# Side-chain preferences of a minibinder against a DUF296 domain-containing protein

A proline, followed by a leucine in a loop between two strands, is the landmark of this site on the DUF296 domain-containing protein from Eubacteriales. Facing it is a minibinder of 94 residues arranged in four helices. All the structures and binding outcomes described here come from computation, and none has been measured.

Target sequence: MNGRYAIVLKSQLGPKKGFITLQANGEELQGILECLGNAHSFNGKVINSDKIKLEGMLHTPLGEVPFYLTGIVEENMLTAAFIVKSQKYELLGLKVNDKEGN

Starting binder sequence: SLTSAEVIRISRRLLRNLARLYRREGRPVIGRIYRVLLKFLRKVERVHRAGAEEALRAAQEEFYRDLAKIIDENPDDIQVEQILIFLESELQPS

Computed backbone of the complex, before any changes:
Amino acid sequence: MNGRYAIVLKSQLGPKKGFITLQANGEELQGILECLGNAHSFNGKVINSDKIKLEGMLHTPLGEVPFYLTGIVEENMLTAAFIVKSQKYELLGLKVNDKEGN
Amino acid sequence: SLTSAEVIRISRRLLRNLARLYRREGRPVIGRIYRVLLKFLRKVERVHRAGAEEALRAAQEEFYRDLAKIIDENPDDIQVEQILIFLESELQPS
Repeated sequence: MNGRYAIVLKSQLGPKKGFITLQANGEELQGILECLGNAHSFNGKVINSDKIKLEGMLHTPLGEVPFYLTGIVEENMLTAAFIVKSQKYELLGLKVNDKEGN
Repeated sequence: SLTSAEVIRISRRLLRNLARLYRREGRPVIGRIYRVLLKFLRKVERVHRAGAEEALRAAQEEFYRDLAKIIDENPDDIQVEQILIFLESELQPS
């Protein structure tokens, strides 16, 4: 599951594109969400090898708000619920390959 | 889901925050977001006074259409995106 995923967050205001980088070490999960205008670090857990739960903080001009993500990583695909203030947004991701000469 | 009374309370708080941000940043787009939210608040206040809670969803739909137009007109604007997702998270019915 480790790697960078191109993601789309589905909202009423239209799709929000970005990236999520997952770095698992055993059951511990950390990484960066690059979406919603900034990079947001997070921490979480891997559950049953294919499920993830993570949390972080969105920093906005109107304030900071915790976010939560729960989902499943199958092969190169991430399917998740992104949760802010009890609002649930669908998130879909596809693992990206490094560019040549990386 | 949010009642009309809850939407009014949240919207008034958000308007104060947007006004403060506008004074700090001076960006016209922040003023436009403020006016869209104020228009929404005025509609919800009418819904609340009339006890016409069934009309709340129509007011919310118009509000989101107005916000989506702001996004379309300001593509790749990081601050606009952050402001609008925050508003959506506060005001979206469950």

In the starting model, binder helix 1 meets that loop at target P61 and L62, and helix 3 rests against target L13. Helix 4 runs across the site, touching these same residues along with others, including target L36, V84 and Y89. Each trial alters the current lead, meaning the best design so far, and is judged against it.

## Trial 1: Q92M

With Q92M, the modelled interface is essentially unchanged. In the loop after binder helix 4, glutamine lies against target Q12 and Q87, whereas methionine makes a hydrogen bond to Q87 through its backbone. Binder Q82 also loses touch with target T60. The rearrangement brings no net advantage, and the starting design remains the current lead.

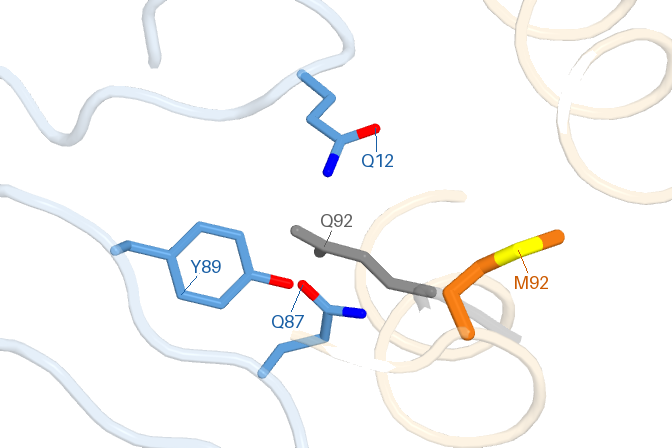
Q92M, with the old side chain in gray, the new one in orange, and target Q12, Q87 and Y89 in blue. These views use one predicted model apiece and draw its polar contacts as dashes; the discussion ignores those that don't recur across predictions.

## Trial 2: N17W and Q92L

When N17W and Q92L are made together, the modelled interface deteriorates sharply. Beforehand, binder N17 in helix 1 only grazes target L62, and binder Q92 touches target Q12 and Q87. The variant cannot be placed reliably on the target, so no new contacts are available to explain the result. Neither substitution can be blamed alone, and both are dropped.

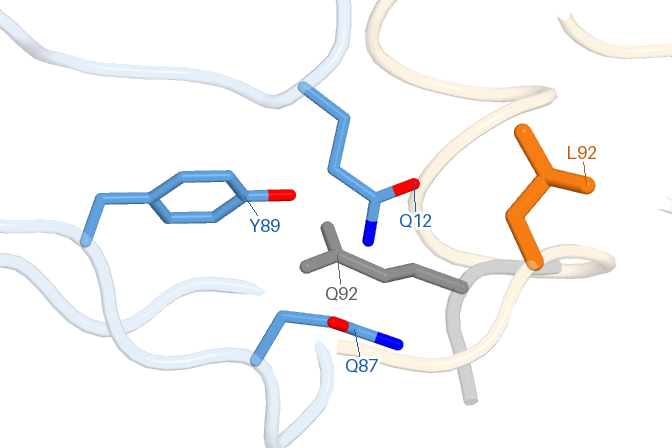
Q92L beside target Q12, Q87 and Y89.

## Trial 3: N17K

N17K improves the modelled interface. Where asparagine scarcely reaches target L62 from helix 1, lysine lies along that residue and forms a hydrogen bond to its backbone. Lysine probably suits this loop because its long carbon chain can cover a leucine while its amino group reaches a carbonyl. Although binder S89 loses contact with target K85, the variant becomes the current lead.

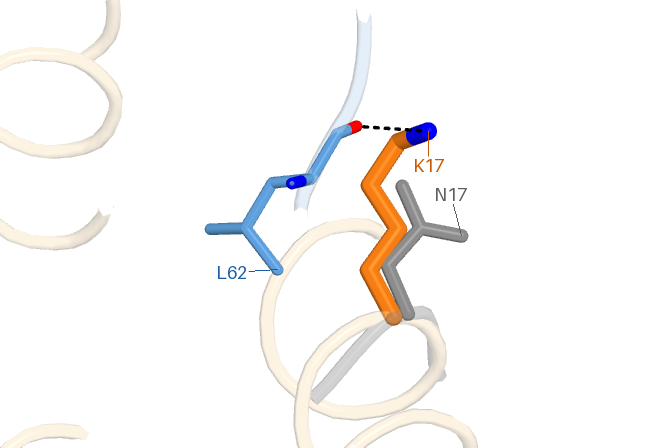
N17K next to target L62.

## Trial 4: I85F

With I85F, the modelled interface improves greatly. Isoleucine at this helix 4 position touches target L36 and Y89. Phenylalanine keeps both and extends to L9 and L58 in the target's strands, while binder Y64 gains contact with target Q12. The larger ring appears to fill a hydrophobic pocket that isoleucine leaves partly empty. I85F joins N17K in the current lead.

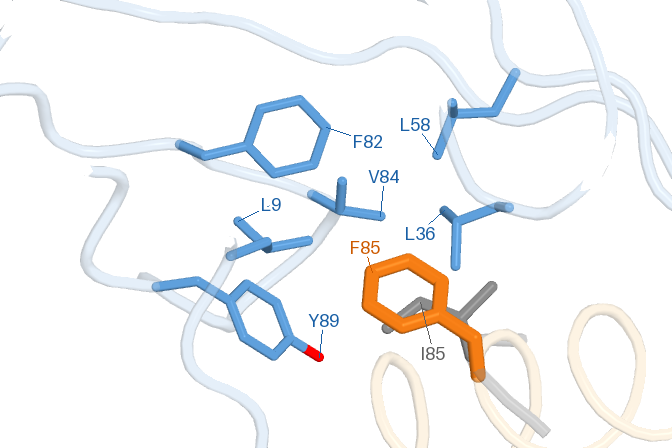
I85F among target L9, L36, L58, F82, V84 and Y89.

## Trial 5: L21F

The modelled interface deteriorates with L21F. Both leucine and phenylalanine rest against target P61 from binder helix 1, so the added bulk finds no new partner. Aromatic rings often stack well on proline, and the contacts do not explain the loss, though a rigid ring may fit this space less comfortably. Leucine stays.

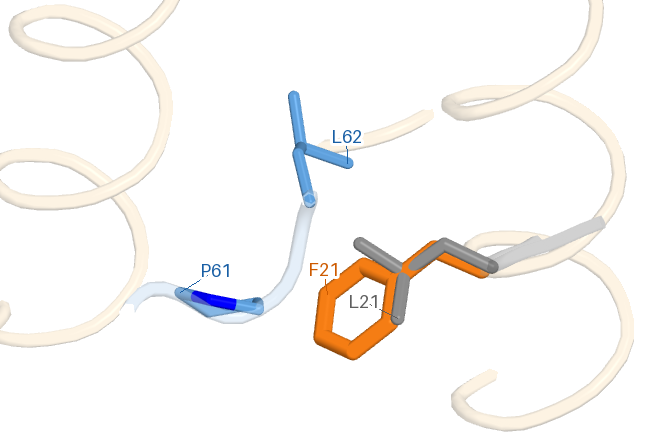
L21F with target P61 and L62.

## Trial 6: F86V and Q92G

Together, F86V and Q92G improve the modelled interface. In the current lead, F86 on helix 4 touches target T60, L62, G63 and V65, of which valine retains only T60 and L62. Glycine at binder position 92 gives up glutamine's hydrogen bond to target Q12 and its packing against Q87, but preserves the backbone hydrogen bond to Q87. Binder P93 gains its own backbone hydrogen bond to target Q87, and binder Y64 loses target L13.

A smaller side chain may let helix 4 settle more easily, or glycine may free the loop to adopt a more suitable shape. The two effects cannot be separated here, and both substitutions are carried forward.

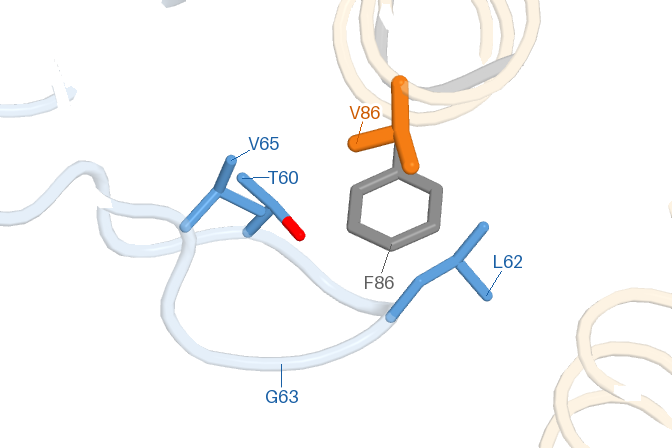
F86V with target T60, L62, G63 and V65.

## Trial 7: F85E

F85E makes the modelled interface deteriorate severely. Binder F85 is by now surrounded by target L9, L36, L58, V84 and Y89. Glutamate still touches L36, and forms a salt bridge with target K16 and a hydrogen bond with Y89, but loses the other hydrophobic contacts. Target K16 also exchanges binder E81 for E88 as a salt-bridge partner. The new polar interactions apparently cannot compensate for vacating the pocket, and phenylalanine is retained.

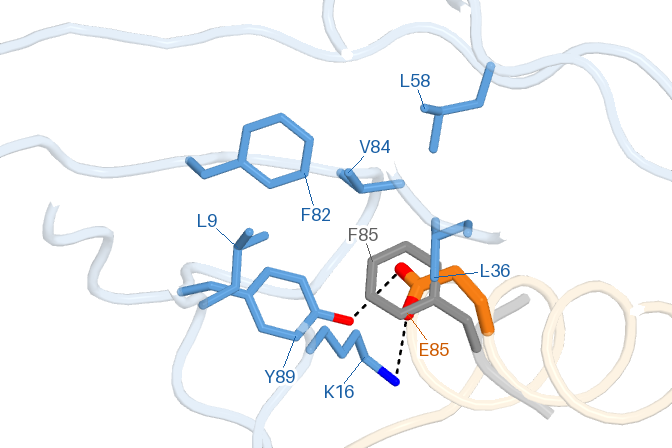
F85E among target L9, K16, L36, L58, F82, V84 and Y89.

## Trial 8: F85Y

Under F85Y, the modelled interface deteriorates steeply. Tyrosine maintains contact with target L36, V84 and Y89 but no longer reaches L9 or L58. Since it differs from phenylalanine only by a hydroxyl, the likely cause is that this polar group is poorly accommodated among the leucines and displaces the ring. An aromatic shape alone seems insufficient, and the current lead keeps F85.

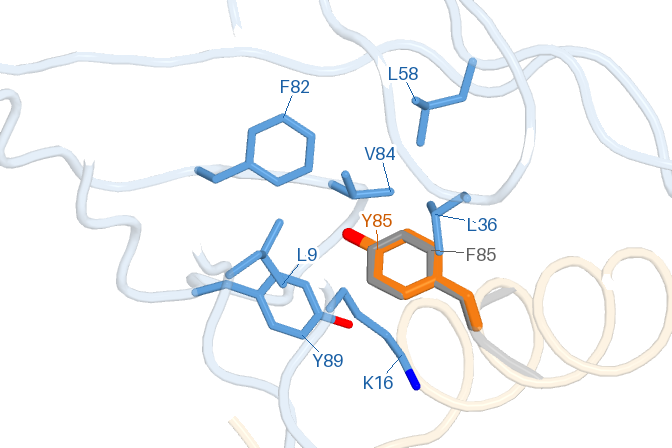
F85Y among target L9, K16, L36, L58, F82, V84 and Y89.

## Trial 9: E81Q

E81Q leaves the modelled interface much as it was. Glutamate on binder helix 4 lies against target K16 and L36 and forms a salt bridge with the lysine, whereas neutral glutamine only brushes them. That bridge therefore seems to contribute little, as is common when charges can also interact with water. The substitution is not adopted.

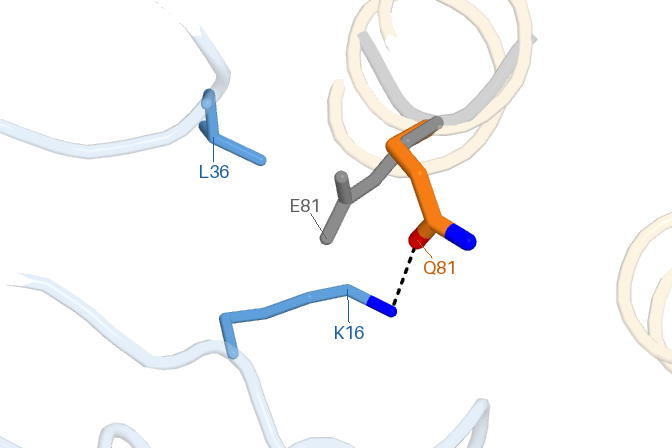
E81Q beside target K16 and L36.

## Trial 10: I71K

The modelled interface holds steady with I71K. Isoleucine on binder helix 3 leans on target L13, and lysine preserves that contact while adding a hydrogen bond to the L13 backbone. The cost of ordering a flexible, charged side chain may cancel the gain. The current lead stays as it is.

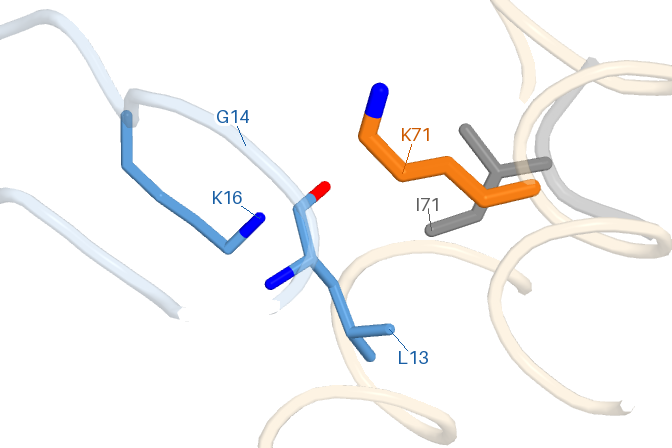
I71K with target L13, G14 and K16.

## Trial 11: I71E

I71E makes no appreciable difference to the modelled interface. Glutamate trades isoleucine's contact with target L13 for a salt bridge to target K16. Elsewhere, binder E88 picks up target Q12 and binder Q82 loses target L36. With hydrophobic, positive and negative side chains all faring alike, position 71 appears permissive, and isoleucine remains.

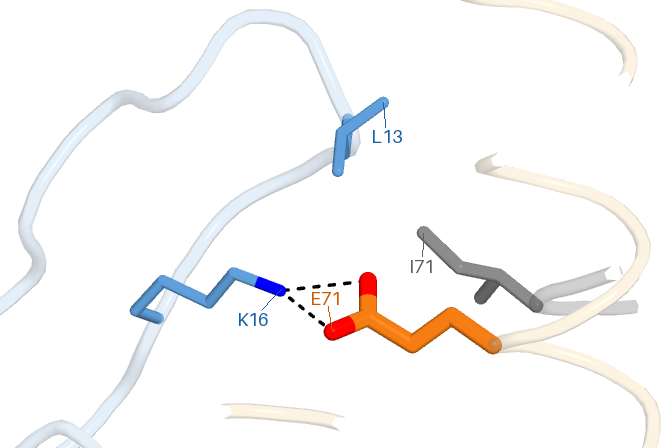
I71E with target L13 and K16.

## Trial 12: L21Y

After L21Y, the modelled interface deteriorates. Tyrosine touches target P61 just as leucine does, but binder Q79 on helix 4 loses its own contact with that proline. Read alongside L21F, this suggests that the space beside P61 suits leucine better than a bulky aromatic ring, with or without a hydroxyl. The substitution is discarded.

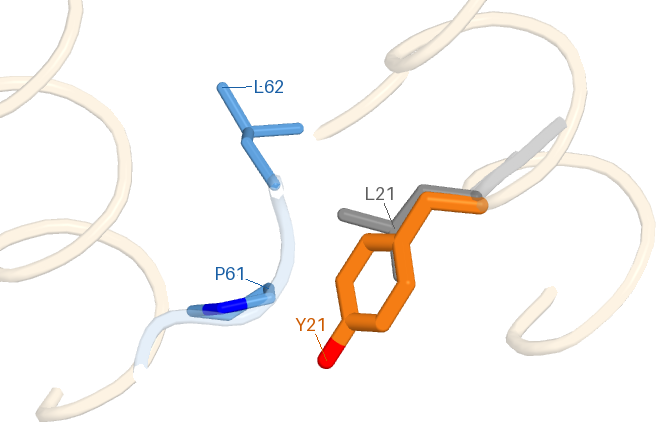
L21Y with target P61 and L62.

## Trial 13: R35L

With R35L, the modelled interface stays about the same. Neither arginine nor leucine at this position on binder helix 2 makes a lasting contact with the target, which plausibly explains why removing the charge matters so little. The current lead keeps arginine.

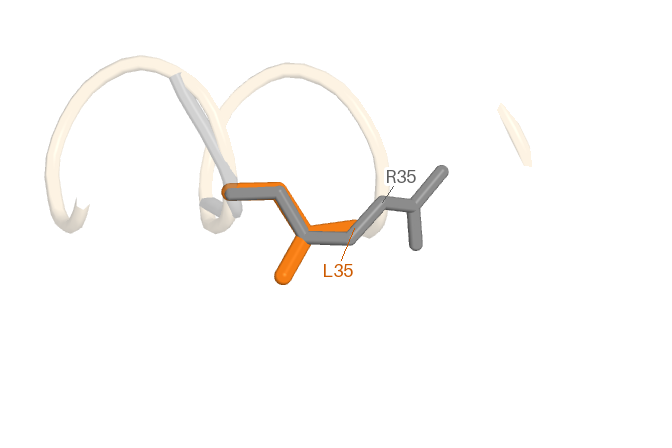
R35L, with no target residue near enough to be drawn.

## Trial 14: A68M

A68M has little effect on the modelled interface. Alanine on binder helix 3 hardly reaches target L13, while methionine settles against it, and binder E88 gains a hydrogen bond to target Y89. Binder L67 and I71 already flank that leucine, so further coverage may add little. Alanine is retained.

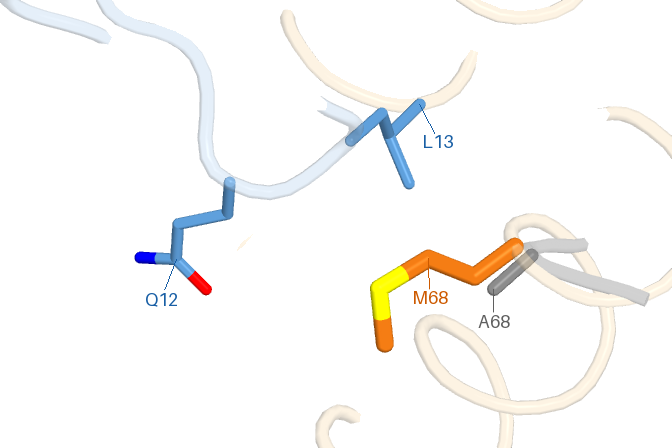
A68M near target Q12 and L13.

## Trial 15: V86S

The modelled interface deteriorates when V86S is introduced. Valine on helix 4 nestles against target T60 and L62; serine still touches L62 but engages T60 through a hydrogen bond. Binder Q79 loses target P61, and the salt bridge between binder E90 and target K85 disappears. The hydrogen bond seems a poor replacement for valine's nonpolar bulk, so V86 stays.

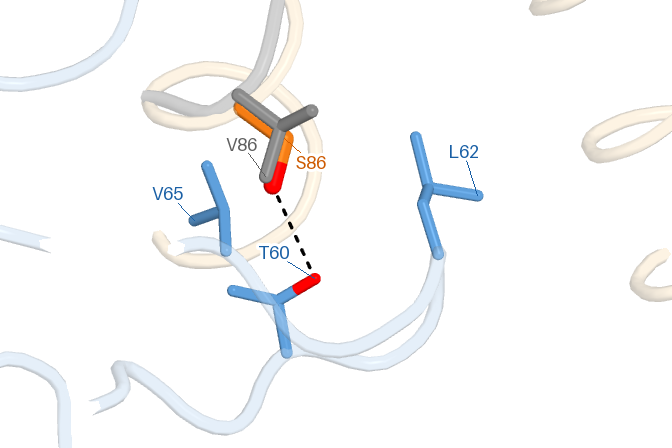
V86S with target T60, L62 and V65.

## Trial 16: R24I

R24I leaves the modelled interface effectively unaltered. Arginine on binder helix 1 only skims target P61, and isoleucine has no persistent partner on the target, which suggests a peripheral position. A hydrogen bond appears between binder E88 and target Y89 without an overall benefit. The substitution is not carried forward.

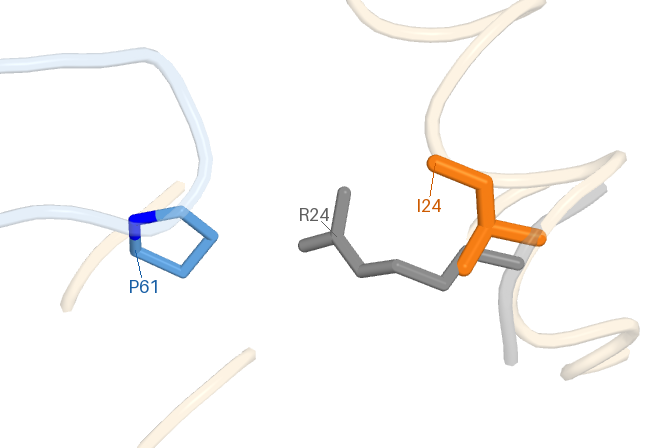
R24I near target P61.

## Trial 17: I83V

With I83V, the modelled interface is comparable to that of the current lead. Valine is one carbon smaller than isoleucine, yet it maintains the contacts from helix 4 to target P61 and L62. Either branched hydrophobic side chain seems adequate here, and isoleucine is kept.

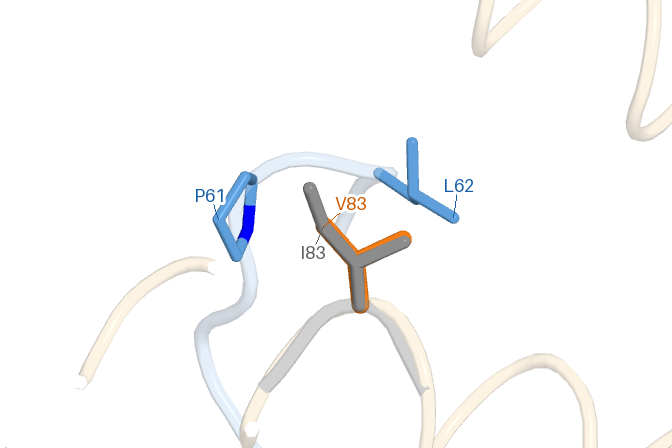
I83V with target P61 and L62.

## Trial 18: Y64M

Y64M improves the modelled interface. In the current lead, tyrosine on helix 3 touches only target Q12, whereas methionine reaches both Q12 and L13. Binder P93 also comes to rest against target Q12 and forms a backbone hydrogen bond to it, and binder E88 gains a hydrogen bond to target Y89. The E88 bond also appears with A68M and R24I, so it is unlikely to explain the gain alone. Flexible methionine may follow the target loop more closely than a rigid ring does. The variant becomes the current lead.

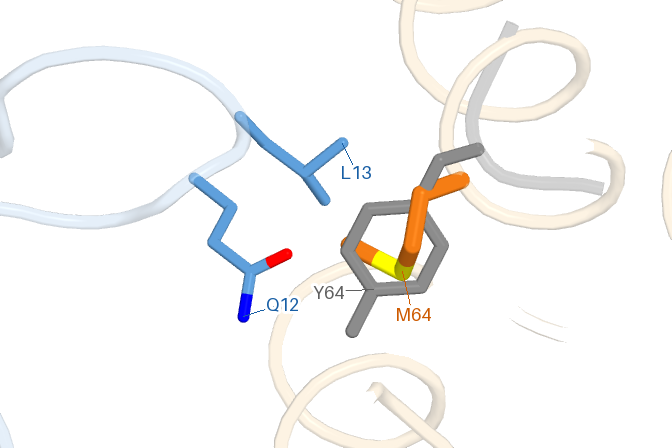
Y64M with target Q12 and L13.

## The design carrying N17K, Y64M, I85F, F86V and Q92G

The best design of the series is the one from trial 18. Its modelled interface is greatly improved over that of the starting design and is predicted with confidence.

Final binder sequence: SLTSAEVIRISRRLLRKLARLYRREGRPVIGRIYRVLLKFLRKVERVHRAGAEEALRAAQEEFMRDLAKIIDENPDDIQVEQILFVLESELGPS

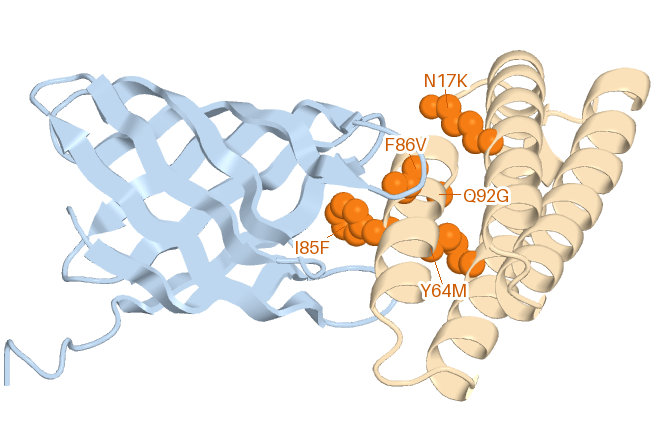
The whole final complex, with the target in pale blue, the binder in pale orange, and the side chains that differ from the start as orange spheres.

## What the predictions favor against this target

The clearest preference is for phenylalanine at binder position 85, set among target L9, L36, L58, V84 and Y89. Isoleucine reaches less of this pocket, and tyrosine and glutamate are strongly disfavored.

Around the target loop bearing P61 and L62, the predictions favor lysine at binder position 17, leucine rather than an aromatic ring at 21, and either isoleucine or valine at 83. Position 86 prefers nonpolar valine to serine, although valine's advantage over phenylalanine is seen only together with glycine at 92. Against target Q12 and L13, methionine is favored over tyrosine at binder position 64. Hydrogen bonds from binder E88 and the backbone of G92 and P93 accompany this packing, though their separate contributions are untested.

Binder positions 24, 35, 68, 71 and 81 tolerate the substitutions tried without benefiting from them. Overall, the predictions favor well-fitted nonpolar surface against the target's leucines, and they argue against surrendering that packing at binder positions 85 and 86 for a hydrogen bond or a salt bridge.